The target is methylmalonyl-CoA epimerase from Bacteria candidate phyla.

Target sequence: MNIRIDHIGIVVKDLDQASRLYQLIGAEERDEVRVEDQGVIARMIEIGSTRIELLSPFKEGPVKRFIDKRGEGIHHICIEVPDLNSVIERLKDEGYRLVDERPRKGVEGMIAFIHPASTNHVLIELKAR

Starting minibinder sequence: SEEEEEEEIEEEILEILMELIEKLLKSEDESEKEKILNEMMKYYYDGHNSAFARFLRSLPLEDLNKFLDVADKYGGDPELDQFAIIR

Computed backbone of the complex, before any changes:
């Protein structure tokens, strides 16, 4: 099974300040996207075939609430898998809690989230290749 | 089939949650709000995570914020805000 980390979502208060570290390391930025229905601006930073997704809130919403309660930091890890349905069924058989018990359409393709109670409180996103 | 039955149950729960959120957002009685929230959260704690997550993702951001305010006040799961992210 060939798997990879597709991206790591990190919530931050200030995109430019947070991006500075990655610029100094030599990473390349992609265009930022305003995600109105989430109240956030997303900026992708490419590192090899993996990405850092910086998320900064511009109004009240889930990301702003996350920062207010828990601070800045890793919000989720996205793992690309070759057969999303098979992984989901395997996780169910082993007693893992899922947020999405079936694949659903995300922005970049089919996805499913694992419930944080089953992942040591790390939100894990599975994404179909 | 089992998959079709699961989908029907999920749709049923989603409809119930959509009715409850309307009552919750219209209420001016804090005791009533707490009772409605507890009824809604029962589906989450009973393991209907897919229906609950779809419910949260279906809300306009303003309504989602109001729901999360009530959940924060009356002891909802603090991880709920993570489920609402659309990616």
């Amino acid at each position: 099974m060939n798997i990879r980390i597709d991206h790591i979502g990190i919530v931050v208060k200030d995109l430019d300040q947070a991006s500075r570290l990655y610029q100094l390391i030599g990473a390349e930025e992609r265009d930022e996207v305003r995600v109105e229905d989430q109240g956030v601006i997303a900026r992708m930073i490419e590192i090899g075939s993996t990405r850092i997704e910086l998320l900064s809130p511009f109004k009240e919403g889930p990301v702003k609430r996350f920062i207010d309660k828990r601070g800045e930091g890793i919000h989720h890890i996205c793992i690309e898998v070759p057969d999303l349905n098979s992984v989901i069924e395997r996780l169910k058989d082993e007693g893992y809690r899922l947020v999405d018990e079936r694949p659903r359409k995300g922005v970049e393709g089919m996805i499913a989230f694992i419930h944080p109670a089953s992942t040591n409180h790390v939100l894990i996103e599975l994404k179909a290749r | 089939s089992e998959e079709e039955e699961e989908e029907e149950i999920e749709e049923e729960i989603l409809e119930i949650l959509m009715e409850l959120i309307e009552k919750l957002l219209k209420s001016e009685d804090e005791s009533e709000k707490e009772k409605i929230l507890n009824e809604m959260m029962k589906y989450y704690y009973d393991g209907h995570n897919s229906a609950f997550a779809r419910f949260l993702r279906s809300l306009p951001l303003e309504d989602l914020n109001k729901f999360l305010d009530v959940a924060d006040k009356y002891g909802g799961d603090p991880e709920l805000d993570q489920f609402a992210i659309i990616r």

All structures and changes in binding described here are computed predictions, not measurements.

Within the binder, the I85F replacement increases predicted affinity for the target. In the binder's C-terminal loop, I85 rests against target H75 alone, whereas phenylalanine also reaches target Q38, L55, V63 and H76. The larger ring probably fills a partly hydrophobic pocket that isoleucine leaves underoccupied. This variant becomes the baseline, the design on which replacements are made and judged until another improves on it.

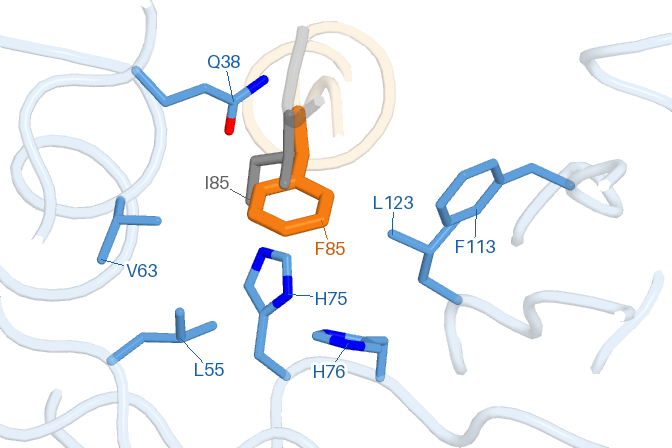
I85F among target Q38, L55, V63, H75 and H76, with the old side chain gray, the new one orange and target residues blue. Only one of the repeated predictions is pictured each time, with dashes for its possible hydrogen bonds; the text goes by what most predictions agree on, which may be fewer bonds.

The N65W variant is predicted to bind far less tightly than the baseline. In binder helix 4, N65 hydrogen-bonds to the backbone of target E60 and, through its own backbone, to target R65. Tryptophan still lies against E60, but both bonds disappear, which suggests that a compact polar residue suits this charged surface better than a bulky ring. The binder keeps N65.

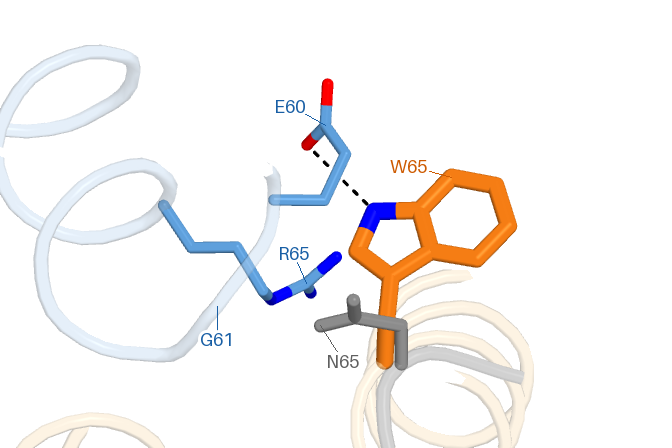
N65W beside target E60, G61 and R65.

Q82N/R87K is roughly neutral for predicted binding. Shortening Q82 in binder helix 5 preserves contact with target F66 but gives up target L123 and the hydrogen bonds to target R70 and the H75 backbone. At the binder's C-terminus, lysine exchanges a backbone hydrogen bond to target R104 for a salt bridge with target E53. The effects may cancel, or both may be small. Neither replacement is kept.

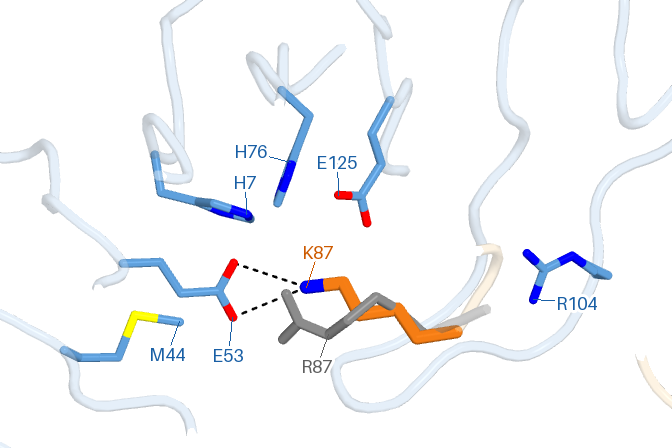
R87K near target E53, H76, R104 and E125.

In a word, the prediction for R57K/L61F/D81N is worse, and by a wide margin. The binder loses the salt bridges from R57 in helix 3 to target D100 and from D81 in helix 5 to target K69. In helix 4, where leucine meets only target K59, F61 spreads over target D37 to G39 and K59 to P62. The added surface may not repay the lost charge pairs, or the ring may itself fit poorly. The baseline stands.

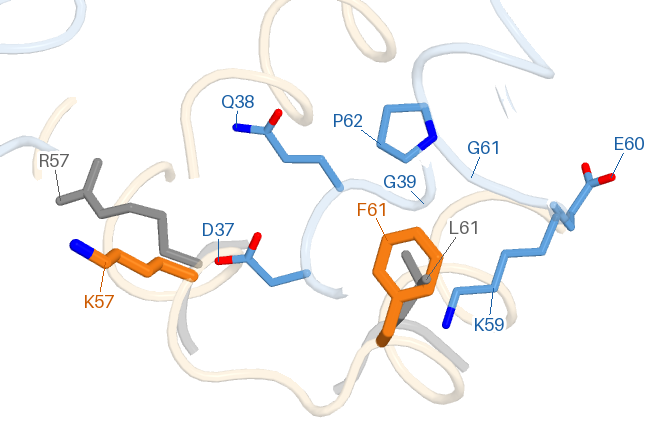
L61F and R57K, with target D37 to G39 and K59 to P62.

The E10D/S50W change decreases the binder's predicted affinity. Aspartate in helix 1 retains the salt bridge to target R102. In helix 3, S50 only grazes target V99 and E101, while tryptophan leans on target D100 and R102. A large ring may be ill suited to that charged loop, although the shorter acid could also contribute. Both replacements are dropped.

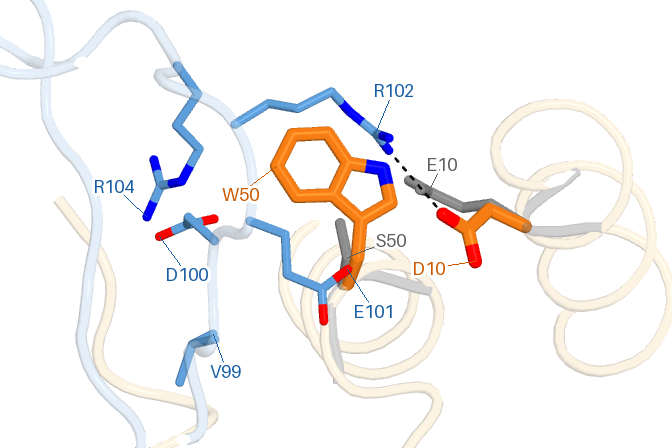
S50W and E10D beside target V99 to R102 and R104.

The complex with the L61A/F85I variant is expected to be much weaker than the baseline complex. Alanine loses the leucine's contact with target K59, and isoleucine withdraws from the pocket around target L55, V63, H75 and H76, merely brushing Q38 and R104. Undoing the favorable phenylalanine probably accounts for part of the loss, with the alanine's share unknown. The baseline is unchanged.

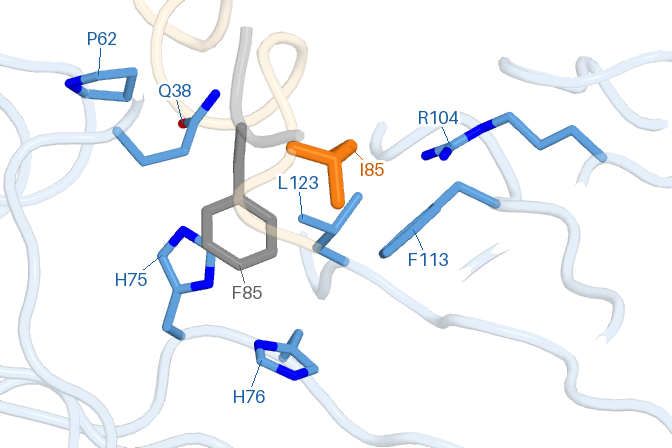
F85I with target Q38, H75, H76 and R104.

E79N/I86N is a large gain for predicted binding. In binder helix 5, N79 keeps the glutamate's hydrogen bond to target H121 and its contact with P116, and now also lies against target H115. In the terminal loop, I86 only skims target Q38, whereas N86 bonds to it through the backbone and also hydrogen-bonds to target R104. An amide plausibly suits these polar neighbors better than a hydrocarbon, but neither replacement is tested alone. Both enter the baseline.

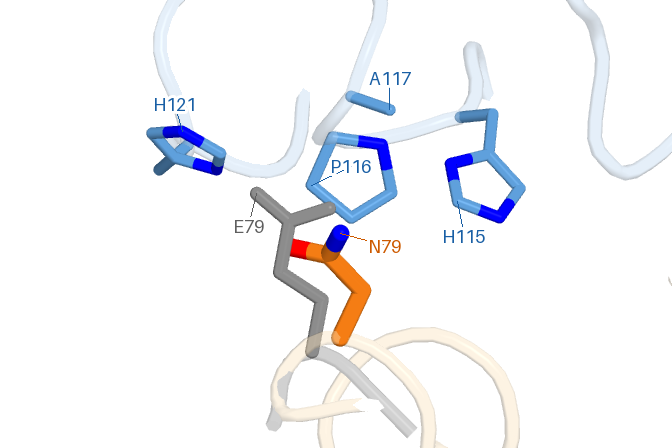
E79N beside target H115, P116, A117 and H121.

Summed up in a word, I13V/N49I is predicted to be worse. Position 13, in binder helix 1, has no stable contact with the target before or after. N49, in helix 3, hydrogen-bonds to target R97 and the L98 backbone and touches V99, while isoleucine meets only target H115. The neighboring binder S50 also loses its bonds to the backbone of target V99 and E101, so a disrupted polar network is the likely cost. The variant is set aside.

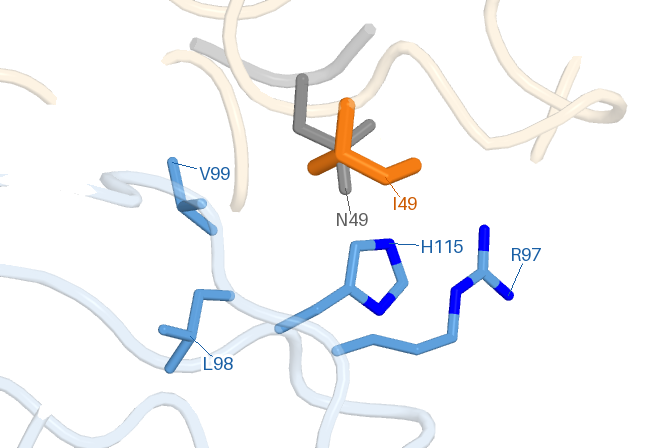
N49I near target R97, L98, V99 and H115.

On its own, N49I also lowers predicted affinity. Isoleucine contacts target R97 and H115, but its side chain cannot hydrogen-bond, and binder Y44 and S50 again lose their bonds to the target's R97 to E101 stretch. N49I is therefore enough to cause a loss without I13V, apparently because the new packing is worth less than those bonds. The baseline stays as it is.

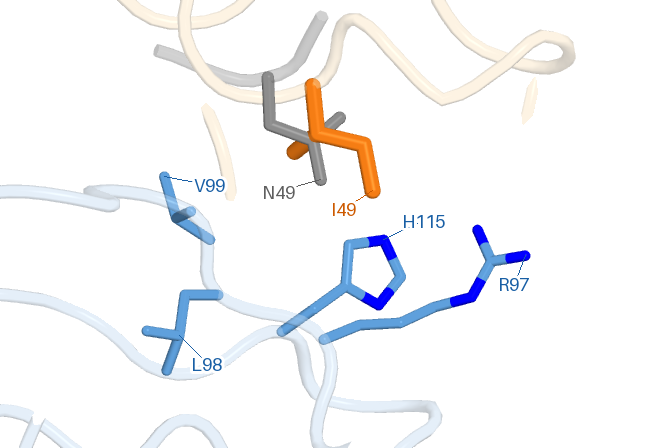
N49I with target R97 to V99 and H115.

The N49I/Q82M variant is modelled to bind about as tightly as the baseline. I49 again forfeits its hydrogen bonds. Methionine gives up the glutamine's bonds to target R70 and the H75 backbone, but lies along target F66, R70 and L123. Since N49I alone is a loss, Q82M appears to make up the difference, perhaps because a flexible nonpolar chain suits F66 and L123. The pair is not adopted.

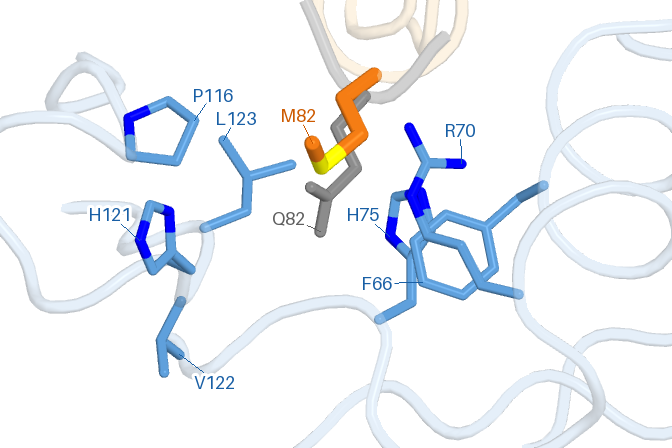
Q82M among target F66, R70, H75, P116 and L123.

E7K/Q82A is a loss for predicted binding. In binder helix 1, E7 has no persistent partner, while lysine comes up against target R102, another positive residue. A82 loses target F66 and the glutamine's hydrogen bonds, and scarcely reaches target H75, P116 and L123. Either the vacated space or the like charges could be responsible, and neither replacement is retained.

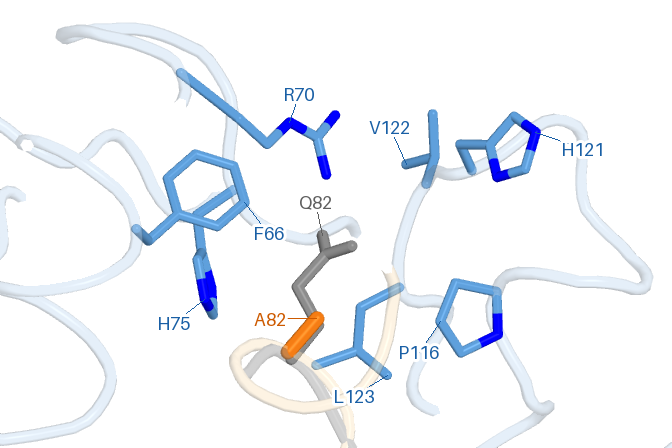
Q82A with target F66, R70, H75, P116 and L123.

The short verdict on Y44H/D81K/N86T is far worse predicted binding. The variant cannot be placed reliably on the target, so its contacts offer no explanation. In the baseline, Y44 of binder helix 2 hydrogen-bonds to target R97 and H115, binder D81 pairs with target K69, and binder N86 bonds to target Q38 and R104. Reversing the charge beside target R65 and K69 is a reasonable suspect, though unproven. The baseline holds.

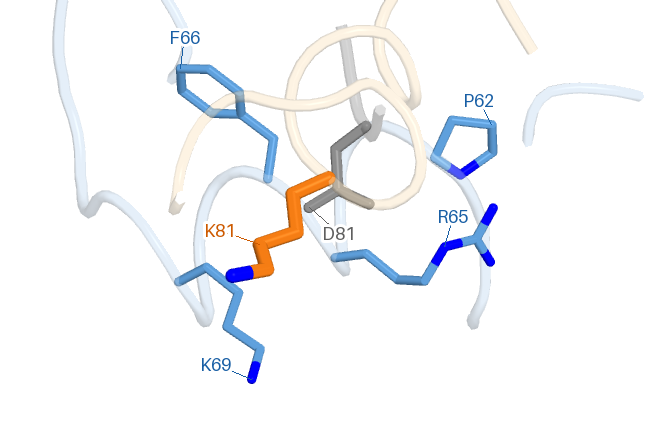
D81K near target P62, R65, F66 and K69.

The F83A/R87N change sharply decreases predicted affinity. F83, in binder helix 5, sits against target V99 and H115, whereas alanine hardly reaches V99. Binder R87, which in this baseline has a salt bridge to target E53 and a backbone bond to target V107, gives way to an asparagine with only glancing contacts. Nonpolar packing and a charge pair vanish together, so their costs cannot be separated. Both replacements are discarded.

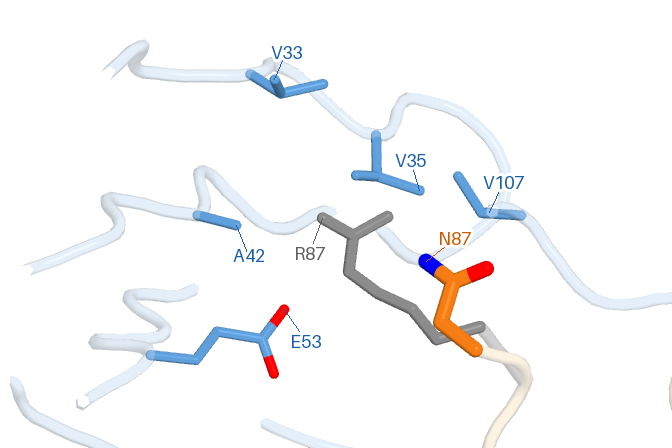
R87N among target V33, V35, A42, E53 and V107.

The S50A/R57N/F85Q variant is expected to bind far less tightly than the baseline. Binder A50 lacks the serine's bonds to the backbone of target V99 and E101, and binder N57 loses the salt bridge to target D100. Binder Q85 hydrogen-bonds to target Q38 and touches P62, V63 and H75, but surrenders the ring's contacts with target L55, H76, F113 and L123. An amide is probably a poor filling for that pocket, although any of these replacements could contribute. None is carried forward.

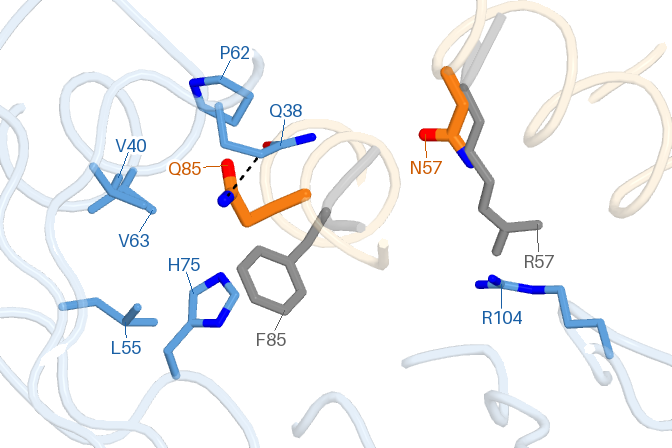
F85Q and R57N, with target Q38, L55, P62, V63, H75 and R104.

R57M/L61A is a large loss for predicted binding. No dependable arrangement of the complex emerges, leaving only the old contacts as a guide. Methionine lacks the charge that pairs binder R57 with target D100, and alanine is probably too short to reach target D37 and K59 as leucine does. The baseline keeps R57 and L61.

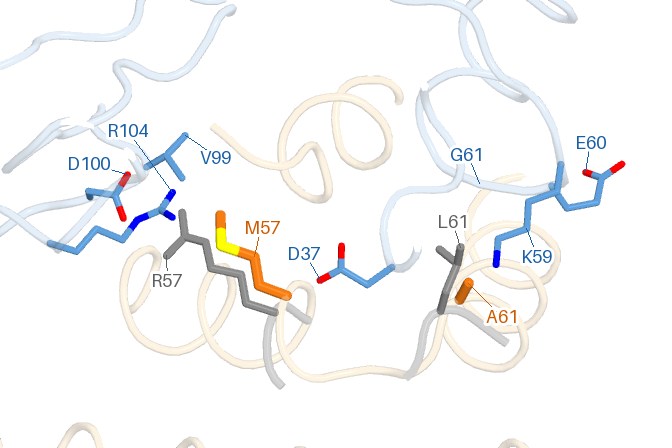
L61A and R57M, with target D37, K59, D100 and R104.

In a word, the prediction for N49I/Q82M/F83I is better. Binder I49 trades hydrogen bonds for packing against target R97 and H115, and binder M82 contacts target F66, P116 and L123 without the glutamine's bonds. Because N49I/Q82M is about neutral, the improvement points to F83I in this background. Isoleucine touches the same target V99 and H115 as phenylalanine, so the contacts do not explain the gain; the smaller, branched side chain may simply fit more easily. All three replacements join the baseline.

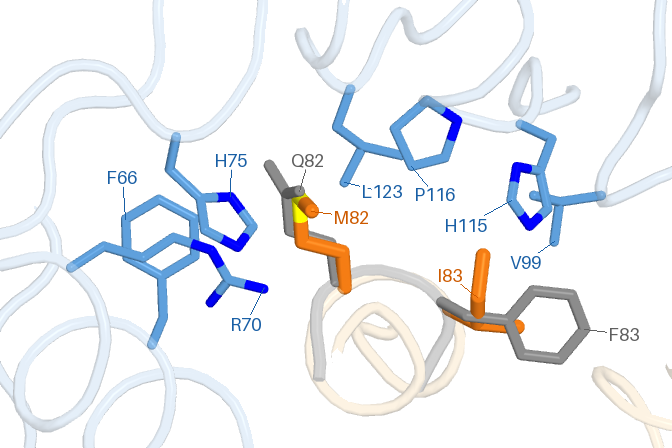
Q82M and F83I among target F66, V99, H115, P116 and L123.

The L68M/M82N/F85I change greatly reduces predicted affinity. In binder helix 4, methionine rests on target R65 just as leucine does. Binder N82 retains target F66 but loses P116 and L123, while binder I85 retains target H75 and F113 but loses L55, V63 and H76. Thinner hydrophobic packing at these sites is the likely cause, in line with the earlier advantage of F85 over isoleucine. The variant is not kept.

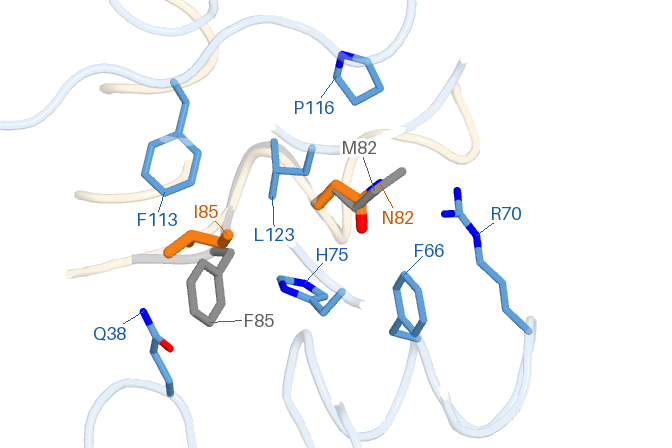
F85I and M82N, with target F66, H75, F113, P116 and L123.

The N86H variant is predicted to bind about as tightly as the baseline. Histidine preserves the backbone hydrogen bond to target Q38 and adds packing and further hydrogen bonding there, but loses the bond to target R104. This looks like an even exchange between polar partners, and the binder keeps N86.

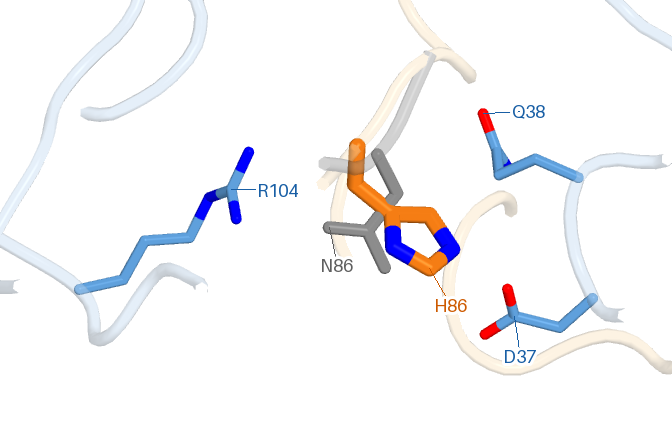
N86H beside target D37, Q38 and R104.

The best design overall carries N49I/E79N/Q82M/F83I/I85F/I86N. It is predicted to bind far better than the starting design, and its interface is modelled with confidence.

Final sequence: SEEEEEEEIEEEILEILMELIEKLLKSEDESEKEKILNEMMKYYYDGHISAFARFLRSLPLEDLNKFLDVADKYGGDPNLDMIAFNR

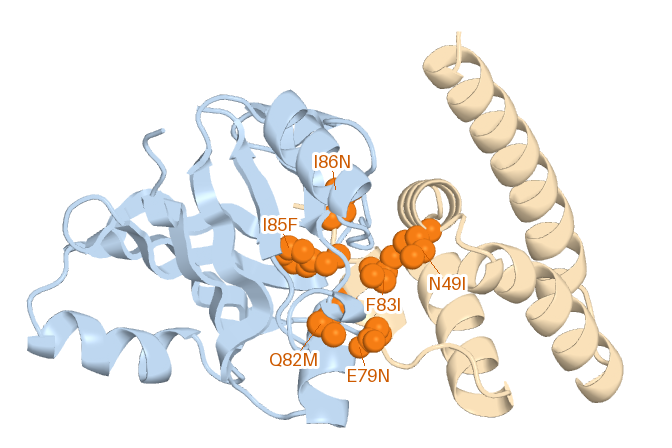
The whole final complex, with the target pale blue, the binder pale orange and side chains that differ from the start as orange spheres.

The predictions favor a binder whose helix 5 and terminal loop supply well-fitted nonpolar side chains. The clearest case is phenylalanine at binder position 85, against target L55, V63, H75, H76 and F113. Methionine at 82 suits target F66, P116 and L123, and isoleucine at 83 suits target V99 and H115. Both are assessed only alongside binder I49, which is unfavorable alone and should not be read as a preference of the target.

Around this packing, the predictions favor polar residues and complementary charges. Asparagines at binder positions 79 and 86 help as a pair, and histidine serves about equally at 86, next to target Q38. The best design keeps binder R57 opposite target D100, binder D81 opposite target K69 and R70, binder R87 opposite target E53, and binder L61 against target K59, though the evidence for each comes from combined replacements. Tryptophan at binder position 65 and isoleucine in place of F85 are the clearest things to avoid. With less certainty, the predictions also disfavor tryptophan at 50, alanine at 61, 82 or 83, glutamine at 85, and removing the charge at 57 or 81.